The target is a bacterial four helix bundle protein.

Target sequence: MQTQNNKKKDIKQRTFEFSLKIIQFISKLPSQKIYWSLGDQLLRSGTGIGANIIEGQGSSSKKEFINFIRIAFKSAKETEYWLKLFKESKLTTNSELDILVQESIEITKILNSSILTLKANNK

Starting binder: SKKKKKKKEEKEKEEIDMFFQFMNLFLQFGSSKNPMGQKVYQTAQQISSELLNGGDSKKIKRKLKKLLRKAKVVEEEEEEEEEEEQ

Modelled complex:
């Protein structure tokens, strides 16, 4: 009952879970070239969000941390684009895609809020 | 000097850890429909901005502790409301 809500409260865990869902989604795609090509792009950008947040945790300066968060944000925007492309092209139609689209929008909002705070203070 | 560099790195690491806690508050309350949840979100933005502007880390850490306690109370209220709607 309690584990899913607790994971949603931690950005590191939430983006890790998102990466797992991206992997699961891609693993179910048909093996035709169009799916493989788009899936590869989605895989790299989607898993890159959490990877950059974790690298930011290992930072030794605020400047280094900010850079990793900016990269994570850019990866989130790219992921949102690939997921919407899958949805609007109708290459696949399932409820898992709709969940991923919504989650990517929420992750993007969180990262955007973090970047806006950092930008306003580092001008 | 090595000692001064190490102390600066330790301070920066503590500040980065606080930023993750602010990010988790943004995650939890940024889309909250509860007015108290939105207030937690706005307060987190204000305090994190103070940290970036070179505010006193000790004072900010105390403010963050108070905010986290409030966030837990608001979280419990929001969970009860969601269960009632189901």
């Amino acid at each position: 009952m309690q584990t899913q809500n607790n994971k949603k409260k931690d950005i590191k865990q939430r983006t890790f879970e998102f990466s797992l869902k991206i992997i699961q989604f891609i693993s179910k795609l048909p093996s035709q070239k169009i799916y493989w090509s788009l899936g590869d792009q989605l895989l790299r950008s989607g898993t890159g969000i959490g990877a950059n947040i974790i690298e930011g945790q290992g930072s030794s300066s605020k400047k280094e941390f900010i850079n990793f968060i900016r990269i994570a944000f850019k990866s989130a925007k790219e992921t949102e684009y690939w997921l919407k492309l899958f949805k609007e092209s109708k290459l696949t139609t399932n409820s898992e895609l709709d969940i991923l689209v919504q989650e990517s929008i929420e992750i993007t909002k969180i990262l955007n809020s973090s970047i806006l705070t950092l930008k306003a203070n580092n001008k | 000097s090595k000692k001064k560099k190490k102390k600066k790195e330790e301070k920066e690491k503590e500040e980065i850890d606080m930023f993750f806690q602010f990010m988790n508050l943004f995650l939890q309350f940024g889309s909250s429909k509860n007015p108290m949840g939105q207030k937690v979100y706005q307060t987190a933005q204000q305090i994190s901005s103070e940290l970036l502007n070179g505010g006193d880390s000790k004072k900010i850490k105390r403010k963050l502790k108070k905010l986290l306690r409030k966030a837990k109370v608001v979280e419990e209220e929001e969970e009860e409301e969601e269960e009632e709607e189901q």

Binding was never measured, and every structure and outcome described here is a computed prediction.

## Step 1

Mutating the binder's Glu9 to Ala, Phe26 to Tyr, Leu27 to Thr and Tyr41 to Arg was predicted to be deleterious, so the starting design remained the reference. Phe26 and Tyr41 had met target Ser113, while Leu27 had lain against target Ile11, Arg14 and Ile110. Making this patch more polar may have hurt, but the variant had no reliable placement to inspect.

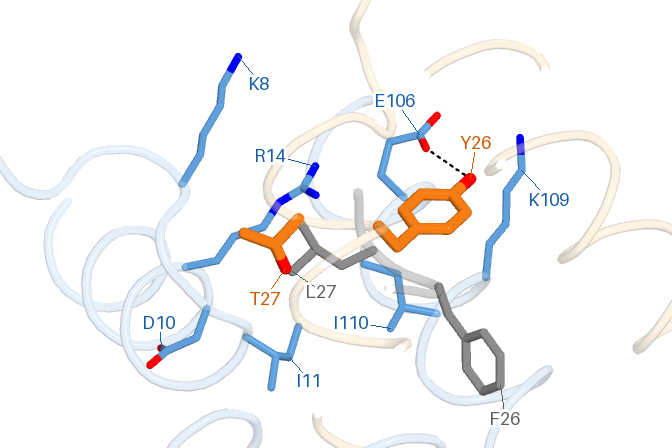
Leu27 to Thr and Phe26 to Tyr near target Ile11, Arg14 and Ile110, with old side chains gray, new ones orange and target residues blue. These views use one predicted model apiece and draw its polar contacts as dashes; the text goes by what most predictions agree on, which may be fewer bonds.

## Step 2

Met23 to Tyr with Asn24 to Trp was predicted to diminish binding sharply and was discarded. In the first helix, Met23 had nestled against target Ile11, Ile69 and Ser114, and Asn24 had hydrogen-bonded to that isoleucine 11 backbone. No convincing complex emerged, perhaps because the large rings did not fit.

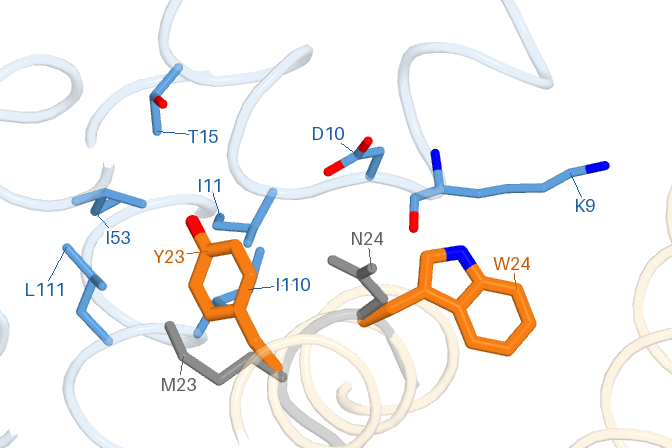
Met23 to Tyr and Asn24 to Trp, overlaid on the earlier design's pose, near target Asp10, Ile11 and Ile110.

## Step 3

Glu12 to Asp and Leu52 to Met were predicted to boost binding greatly, and the pair entered the reference. The shorter Asp12 stayed against target Ser61 and Lys62, though without the hydrogen bond to the lysine's backbone. In the second helix, Met52 kept leucine's contact with target Leu118, traded Thr117 for Lys62, and hydrogen-bonded through its backbone to Asn121. Flexible methionine may have fitted better, though either mutation could have driven the gain.

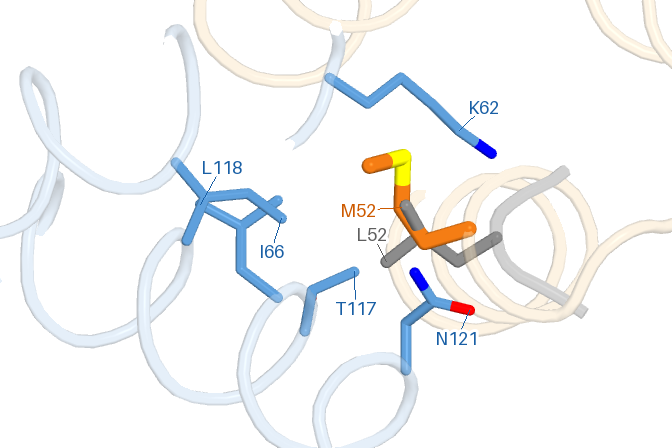
Leu52 to Met among target Lys62, Thr117, Leu118 and Asn121.

## Step 4

Phe20 to Thr plus Glu75 to Tyr was predicted to be deleterious and was dropped. Phe20 had sat among target Ile11, Lys12, Ile53, Gln57 and Phe65, whereas threonine reached only Gln57, forming a hydrogen bond. Neither that bond nor Tyr75's new contact with target Lys7 and Lys8 seemed to repay the lost hydrophobic burial.

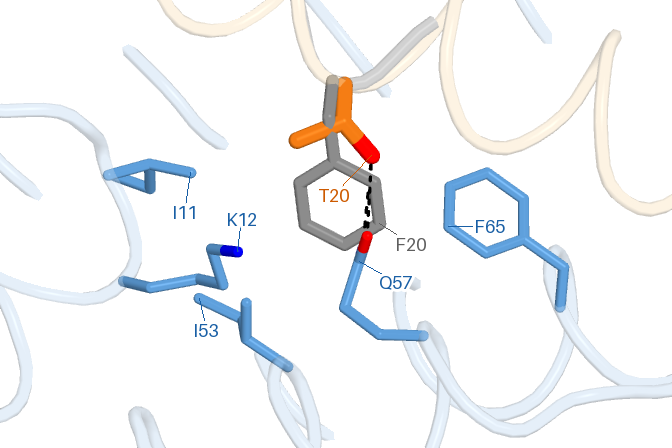
Phe20 to Thr beside target Ile11, Ile53, Gln57 and Phe65.

## Step 5

Leu27 to Ala and Ser48 to Ala were predicted to be beneficial, and both were carried forward. Ala27 gave up contact with target Ile11 but still touched Ile110, and its backbone hydrogen-bonded to target Arg14. Position 48 only grazed target Thr117, before and after. Leucine's bulk was evidently dispensable, and alanine's preference for helices may have helped at either site.

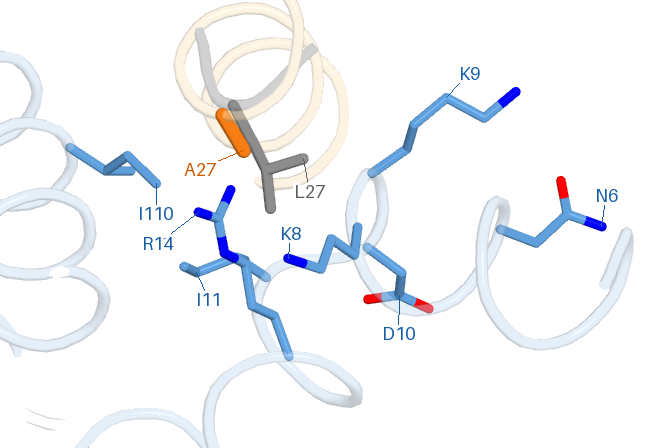
Leu27 to Ala near target Ile11, Arg14 and Ile110.

## Step 6

A large loss of binding was predicted for Phe19 to Ser with Phe20 to Gly, and the reference stood. Both rings had pressed on target Phe65, with Phe19 also covering Ser114, Thr117 and Leu118. The model could not place the variant with confidence, probably because the center of the hydrophobic interface was gone. Glycine may also have loosened the helix.

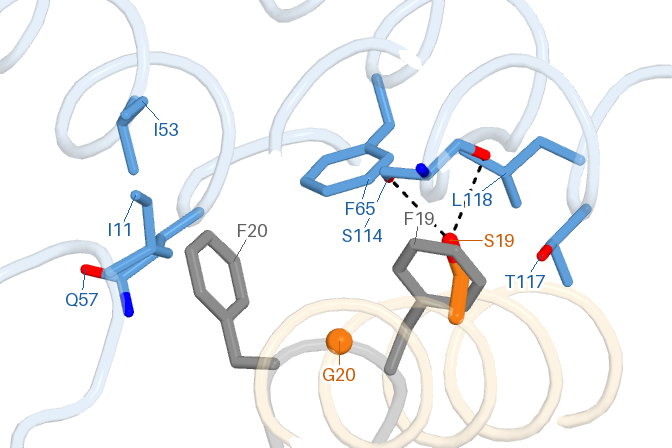
Phe19 to Ser and Phe20 to Gly facing target Ile53, Phe65 and Leu118.

## Step 7

Glu15 to Asp, Ser31 to Asp, Gln45 to Met and Arg69 to Lys were together predicted to boost binding, giving a new reference. Where Gln45 had only brushed the target, Met45 lay across Ser113, Leu116 and Thr117, plausibly burying more nonpolar surface. Asp15 preserved the salt bridge to target Lys62 and added close packing against it.

In the loop, Asp31 replaced hydrogen bonds to target Glu106 and Lys109 with a salt bridge to the lysine, at the price of sitting near the negative glutamate. Position 69 made no lasting contact. The gain could not be assigned to any one mutation.

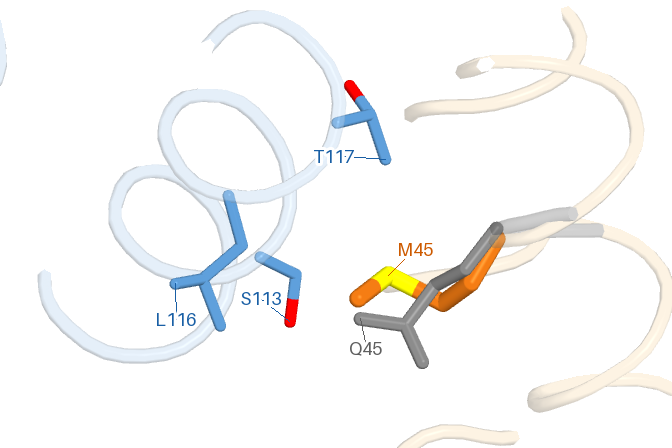
Gln45 to Met against target Ser113, Leu116 and Thr117.

## Step 8

Asp12 to Gln with Tyr41 to Leu was predicted to diminish binding and was not kept. In the reference, Asp12 now hydrogen-bonded to the backbone of target Lys62. Gln12 touched only target Ser61, and binder Asp15 lost its salt bridge to Lys62 as well. Leu41, shorter than tyrosine and lacking its hydroxyl, no longer reached target Ser113. Either site could have accounted for the decline.

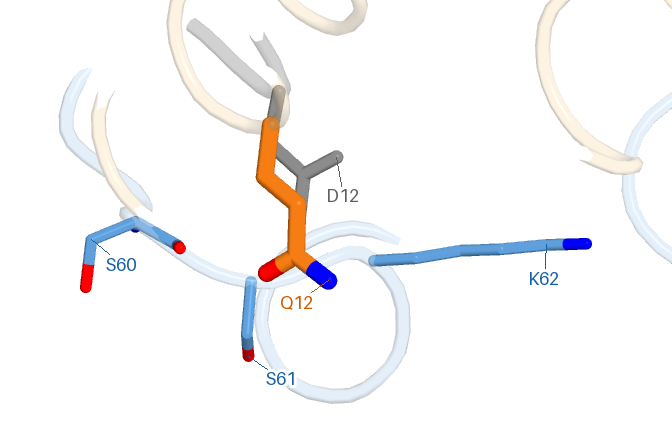
Asp12 to Gln beside target Ser60, Ser61 and Lys62.

## Step 9

The combination of Lys11 to Tyr, Lys13 to Glu, Gln21 to Tyr and Asn24 to Ser was predicted to be strongly deleterious and was set aside. Binder Lys11 had sat near the like charge of target Lys62, Lys13 had touched target Ser60, and Gln21 had no stable partner. Losing Asn24's hydrogen bond to the target Ile11 backbone was a plausible cause, but no dependable pose was available to check it.

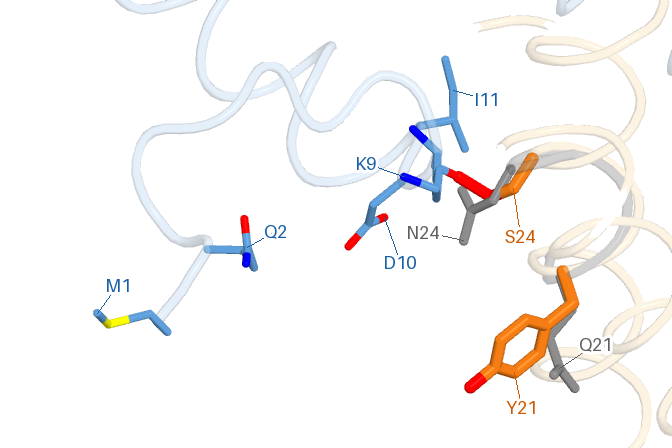
Asn24 to Ser and Gln21 to Tyr near target Lys9, Asp10 and Ile11.

## Step 10

Asp12 to Ala and Leu51 to Phe were predicted to diminish binding severely, leaving the reference unchanged. Alanine could not make aspartate's hydrogen bond to the target Lys62 backbone and merely skimmed Ser60 and Ser61. Phe51 lost the bond that Leu51's backbone had made to the same lysine. The pair thus appeared to release Lys62 from both sides.

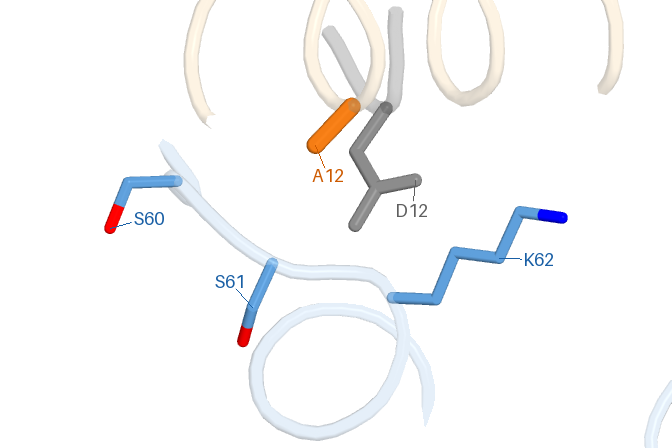
Asp12 to Ala next to target Ser60, Ser61 and Lys62.

## Step 11

Ile16 to Lys, Asp31 to Val, Met45 to Asn and Leu51 to Tyr were predicted to be highly deleterious as a set, and none was retained. Ile16 had packed against target Ser59 and Phe65. Lys16 still touched Phe65 and hydrogen-bonded to the target backbone at Gln57 and Ser59, but brought a charge beside the hydrophobic patch.

Val31 lost the salt bridge to target Lys109, Asn45 lost methionine's packing, and both Tyr51 and binder Asp12 let go of target Lys62. The new hydrogen bonds apparently could not offset so much.

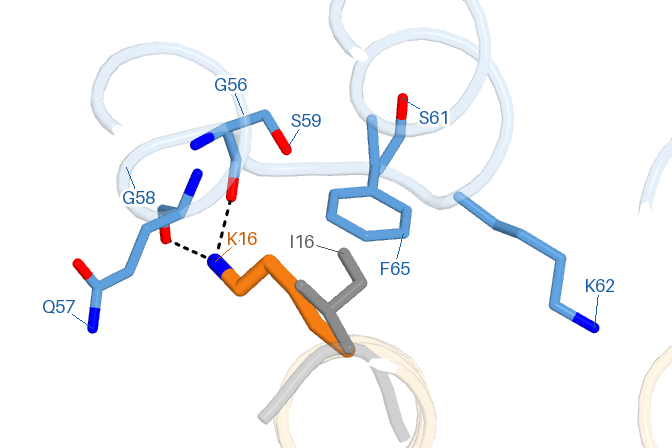
Ile16 to Lys near target Gln57, Ser59 and Phe65.

## Step 12

Binding was predicted to diminish with Lys13 to Glu, Phe20 to His, Asp31 to Asn and Glu75 to Phe, so the reference held. His20 touched only target Lys12, abandoning Ile11, Ile53, Gln57 and Phe65. As with threonine, a polar residue seemed a poor match for this pocket. Elsewhere, Glu13 stayed on target Ser60, Asn31 hydrogen-bonded to target Glu106 and Lys109, and Phe75 reached target Lys7 and Lys8.

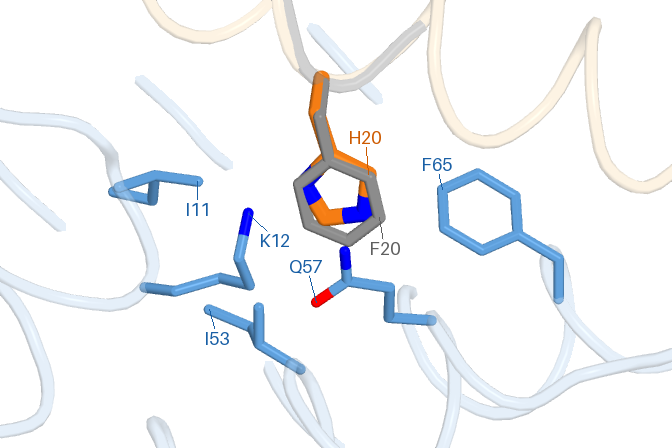
Phe20 to His among target Ile11, Lys12, Ile53 and Phe65.

## Step 13

Phe26 to Tyr, Met45 to Gln, Asn53 to Asp and Gly54 to Ala were predicted to be deleterious and were left behind. Tyr26 stayed on target Ser113 and Ser114 and turned its packing on Thr117 into a hydrogen bond, while position 54 remained marginal. The likelier costs were Gln45, which withdrew from target Leu116, and Asp53, which lacked asparagine's donor group and lost the hydrogen bonds to target Asn121.

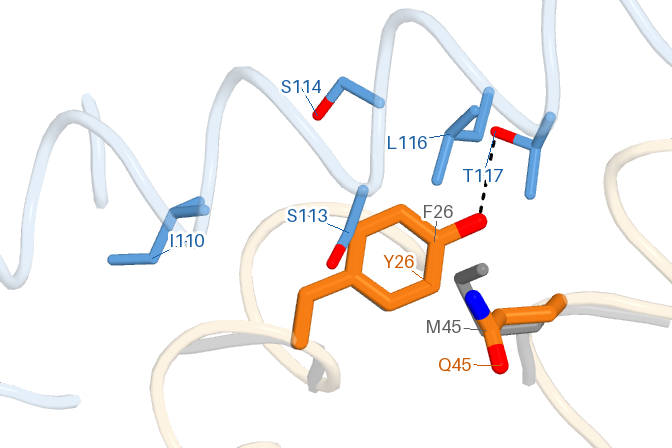
Phe26 to Tyr and Met45 to Gln near target Ser113, Leu116 and Thr117.

## Step 14

Lys7 to Thr with Gln21 to Lys was predicted to be neutral, and the reference was kept. Neither of these first-helix binder positions engaged the target consistently before or after, which probably explained their tolerance.

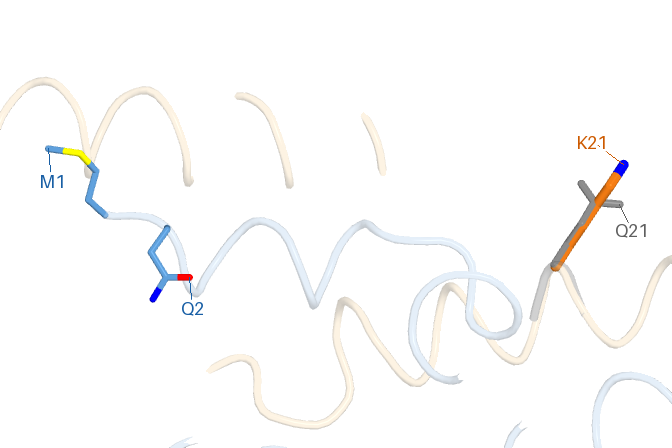
Gln21 to Lys, shown with target Met1 and Gln2.

## Step 15

Asp12 to Glu, Asp31 to Ser, Met45 to Glu and Met52 to Leu were predicted to diminish binding greatly and were rejected. Glu12 made the same contacts as aspartate, and Ser31 swapped the salt bridge for a hydrogen bond to target Glu106. Glu45 offered only a hydrogen bond to target Ser113, while Leu52 left target Lys62, Phe65 and Leu118 for Ile66 and Thr117. The loss of both methionines' packing seemed the best explanation, although neither was tested alone.

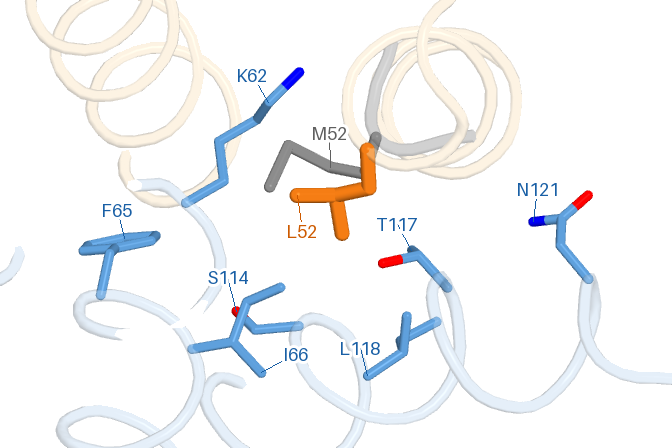
Met52 to Leu among target Phe65, Ile66, Thr117 and Leu118.

## Step 16

Asp31 to Ser plus Ala48 to Gln was predicted to be deleterious and went no further. Ser31 only grazed target Lys109. Gln48 added a hydrogen bond to target Thr117, where alanine had simply packed, but binder Phe19, Phe26 and Met52 lost contact with target Leu118, Thr117 and Phe65, respectively. The longer side chain may have propped the surfaces apart.

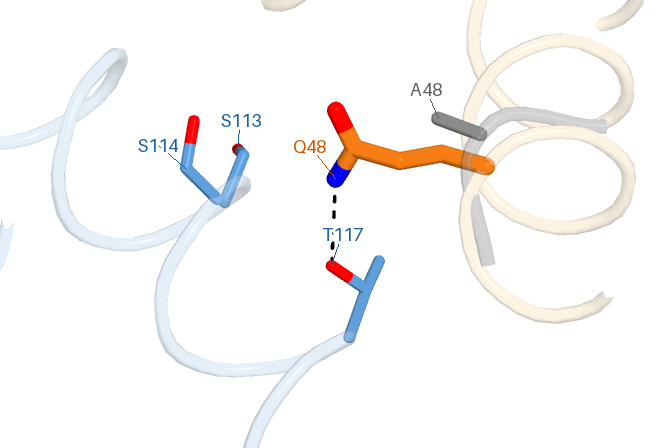
Ala48 to Gln facing target Ser113, Ser114 and Thr117.

## Step 17

Gln28 to Glu and Asp31 to Asn were predicted to be neutral, so nothing was carried forward. Position 28, previously free, now touched target Lys7 and formed a backbone hydrogen bond with it. Asn31 hydrogen-bonded to target Glu106 and Lys109, giving up the salt bridge but also removing the repulsion, which may have been an even trade.

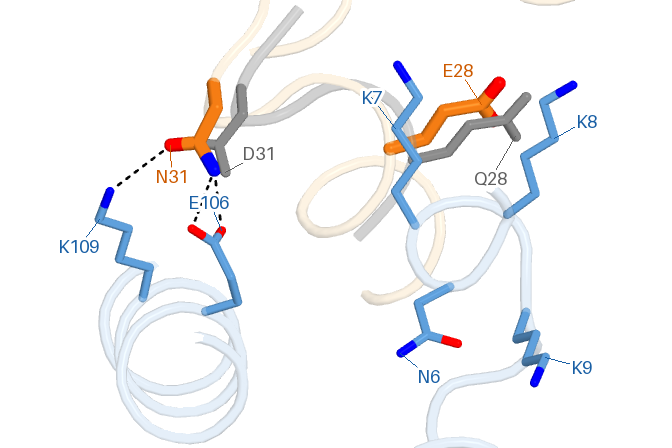
Asp31 to Asn and Gln28 to Glu near target Lys7, Glu106 and Lys109.

## Step 18

No real change in binding was predicted for Gln28 to Glu with Lys61 to Glu, and the reference stayed. Glu28 only brushed target Lys7 and Lys8, and binder position 61, in the third helix, remained out of contact. Binder Asp31 switched its salt bridge from target Lys109 to Lys7, suggesting that this pairing was loosely defined.

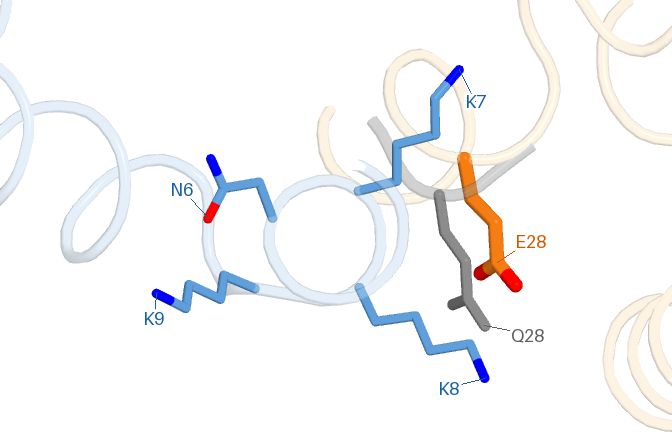
Gln28 to Glu near target Lys7, Lys8 and Lys9.

## Step 19

Gln28 to Glu with Glu76 to Lys was predicted to be neutral and was not adopted. Glu28 again skimmed target Lys7 and Lys8, and position 76 had no persistent partner with either charge. A new salt bridge from binder Asp31 to target Lys7 brought no evident benefit.

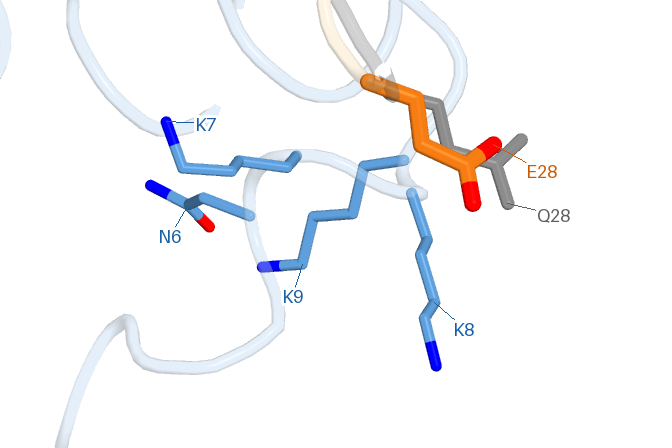
Gln28 to Glu beside target Asn6, Lys7 and Lys8.

## What the target wants

The best design was the reference from step 7, which also carried the mutations of steps 3 and 5. It had a confidently modelled interface and was predicted to bind far better than the start.

Final binder: SKKKKKKKEEKDKEDIDMFFQFMNLFAQFGDSKNPMGQKVYQTAMQIASELMNGGDSKKIKRKLKKLLKKAKVVEEEEEEEEEEEQ

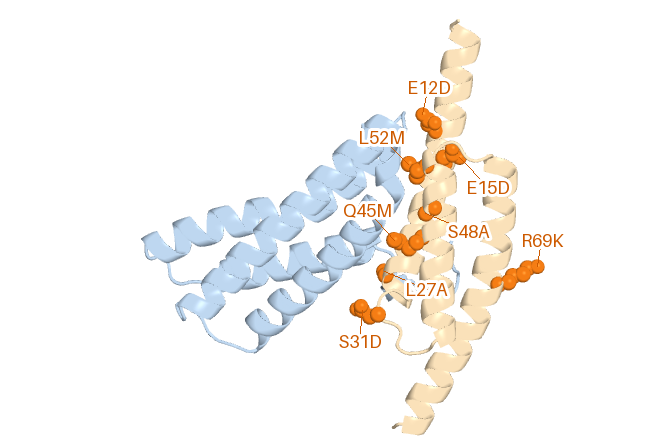
The whole final complex, with the target pale blue, the binder pale orange and side chains that differ from the start as orange spheres.

Although mutations always came in groups, the predictions favored a consistent pattern. At the center were binder Ile16, Phe19, Phe20 and Met23, covering the hydrophobic surface around target Ile11, Ile53, Phe65 and Leu118. Beside them, the models preferred methionine at binder positions 45 and 52, aromatic Phe26 and Tyr41 against target Ser113, and small alanines at 27 and 48.

Around the rim, they favored binder Asp12, Asp15 and the Leu51 backbone holding target Lys62, with Asn24 bonding to the target Ile11 backbone and Asn53 to target Asn121. Binder position 31 appeared to accept either aspartate or asparagine.

The predictions argued against small or polar residues at binder positions 19 and 20, polar ones at 45, added bulk at 23, 24 and 48, and aromatic rings at 51. Extra contacts with target Lys7 and Lys8 brought no predicted gain, and new hydrogen bonds did not rescue variants that had given up hydrophobic packing.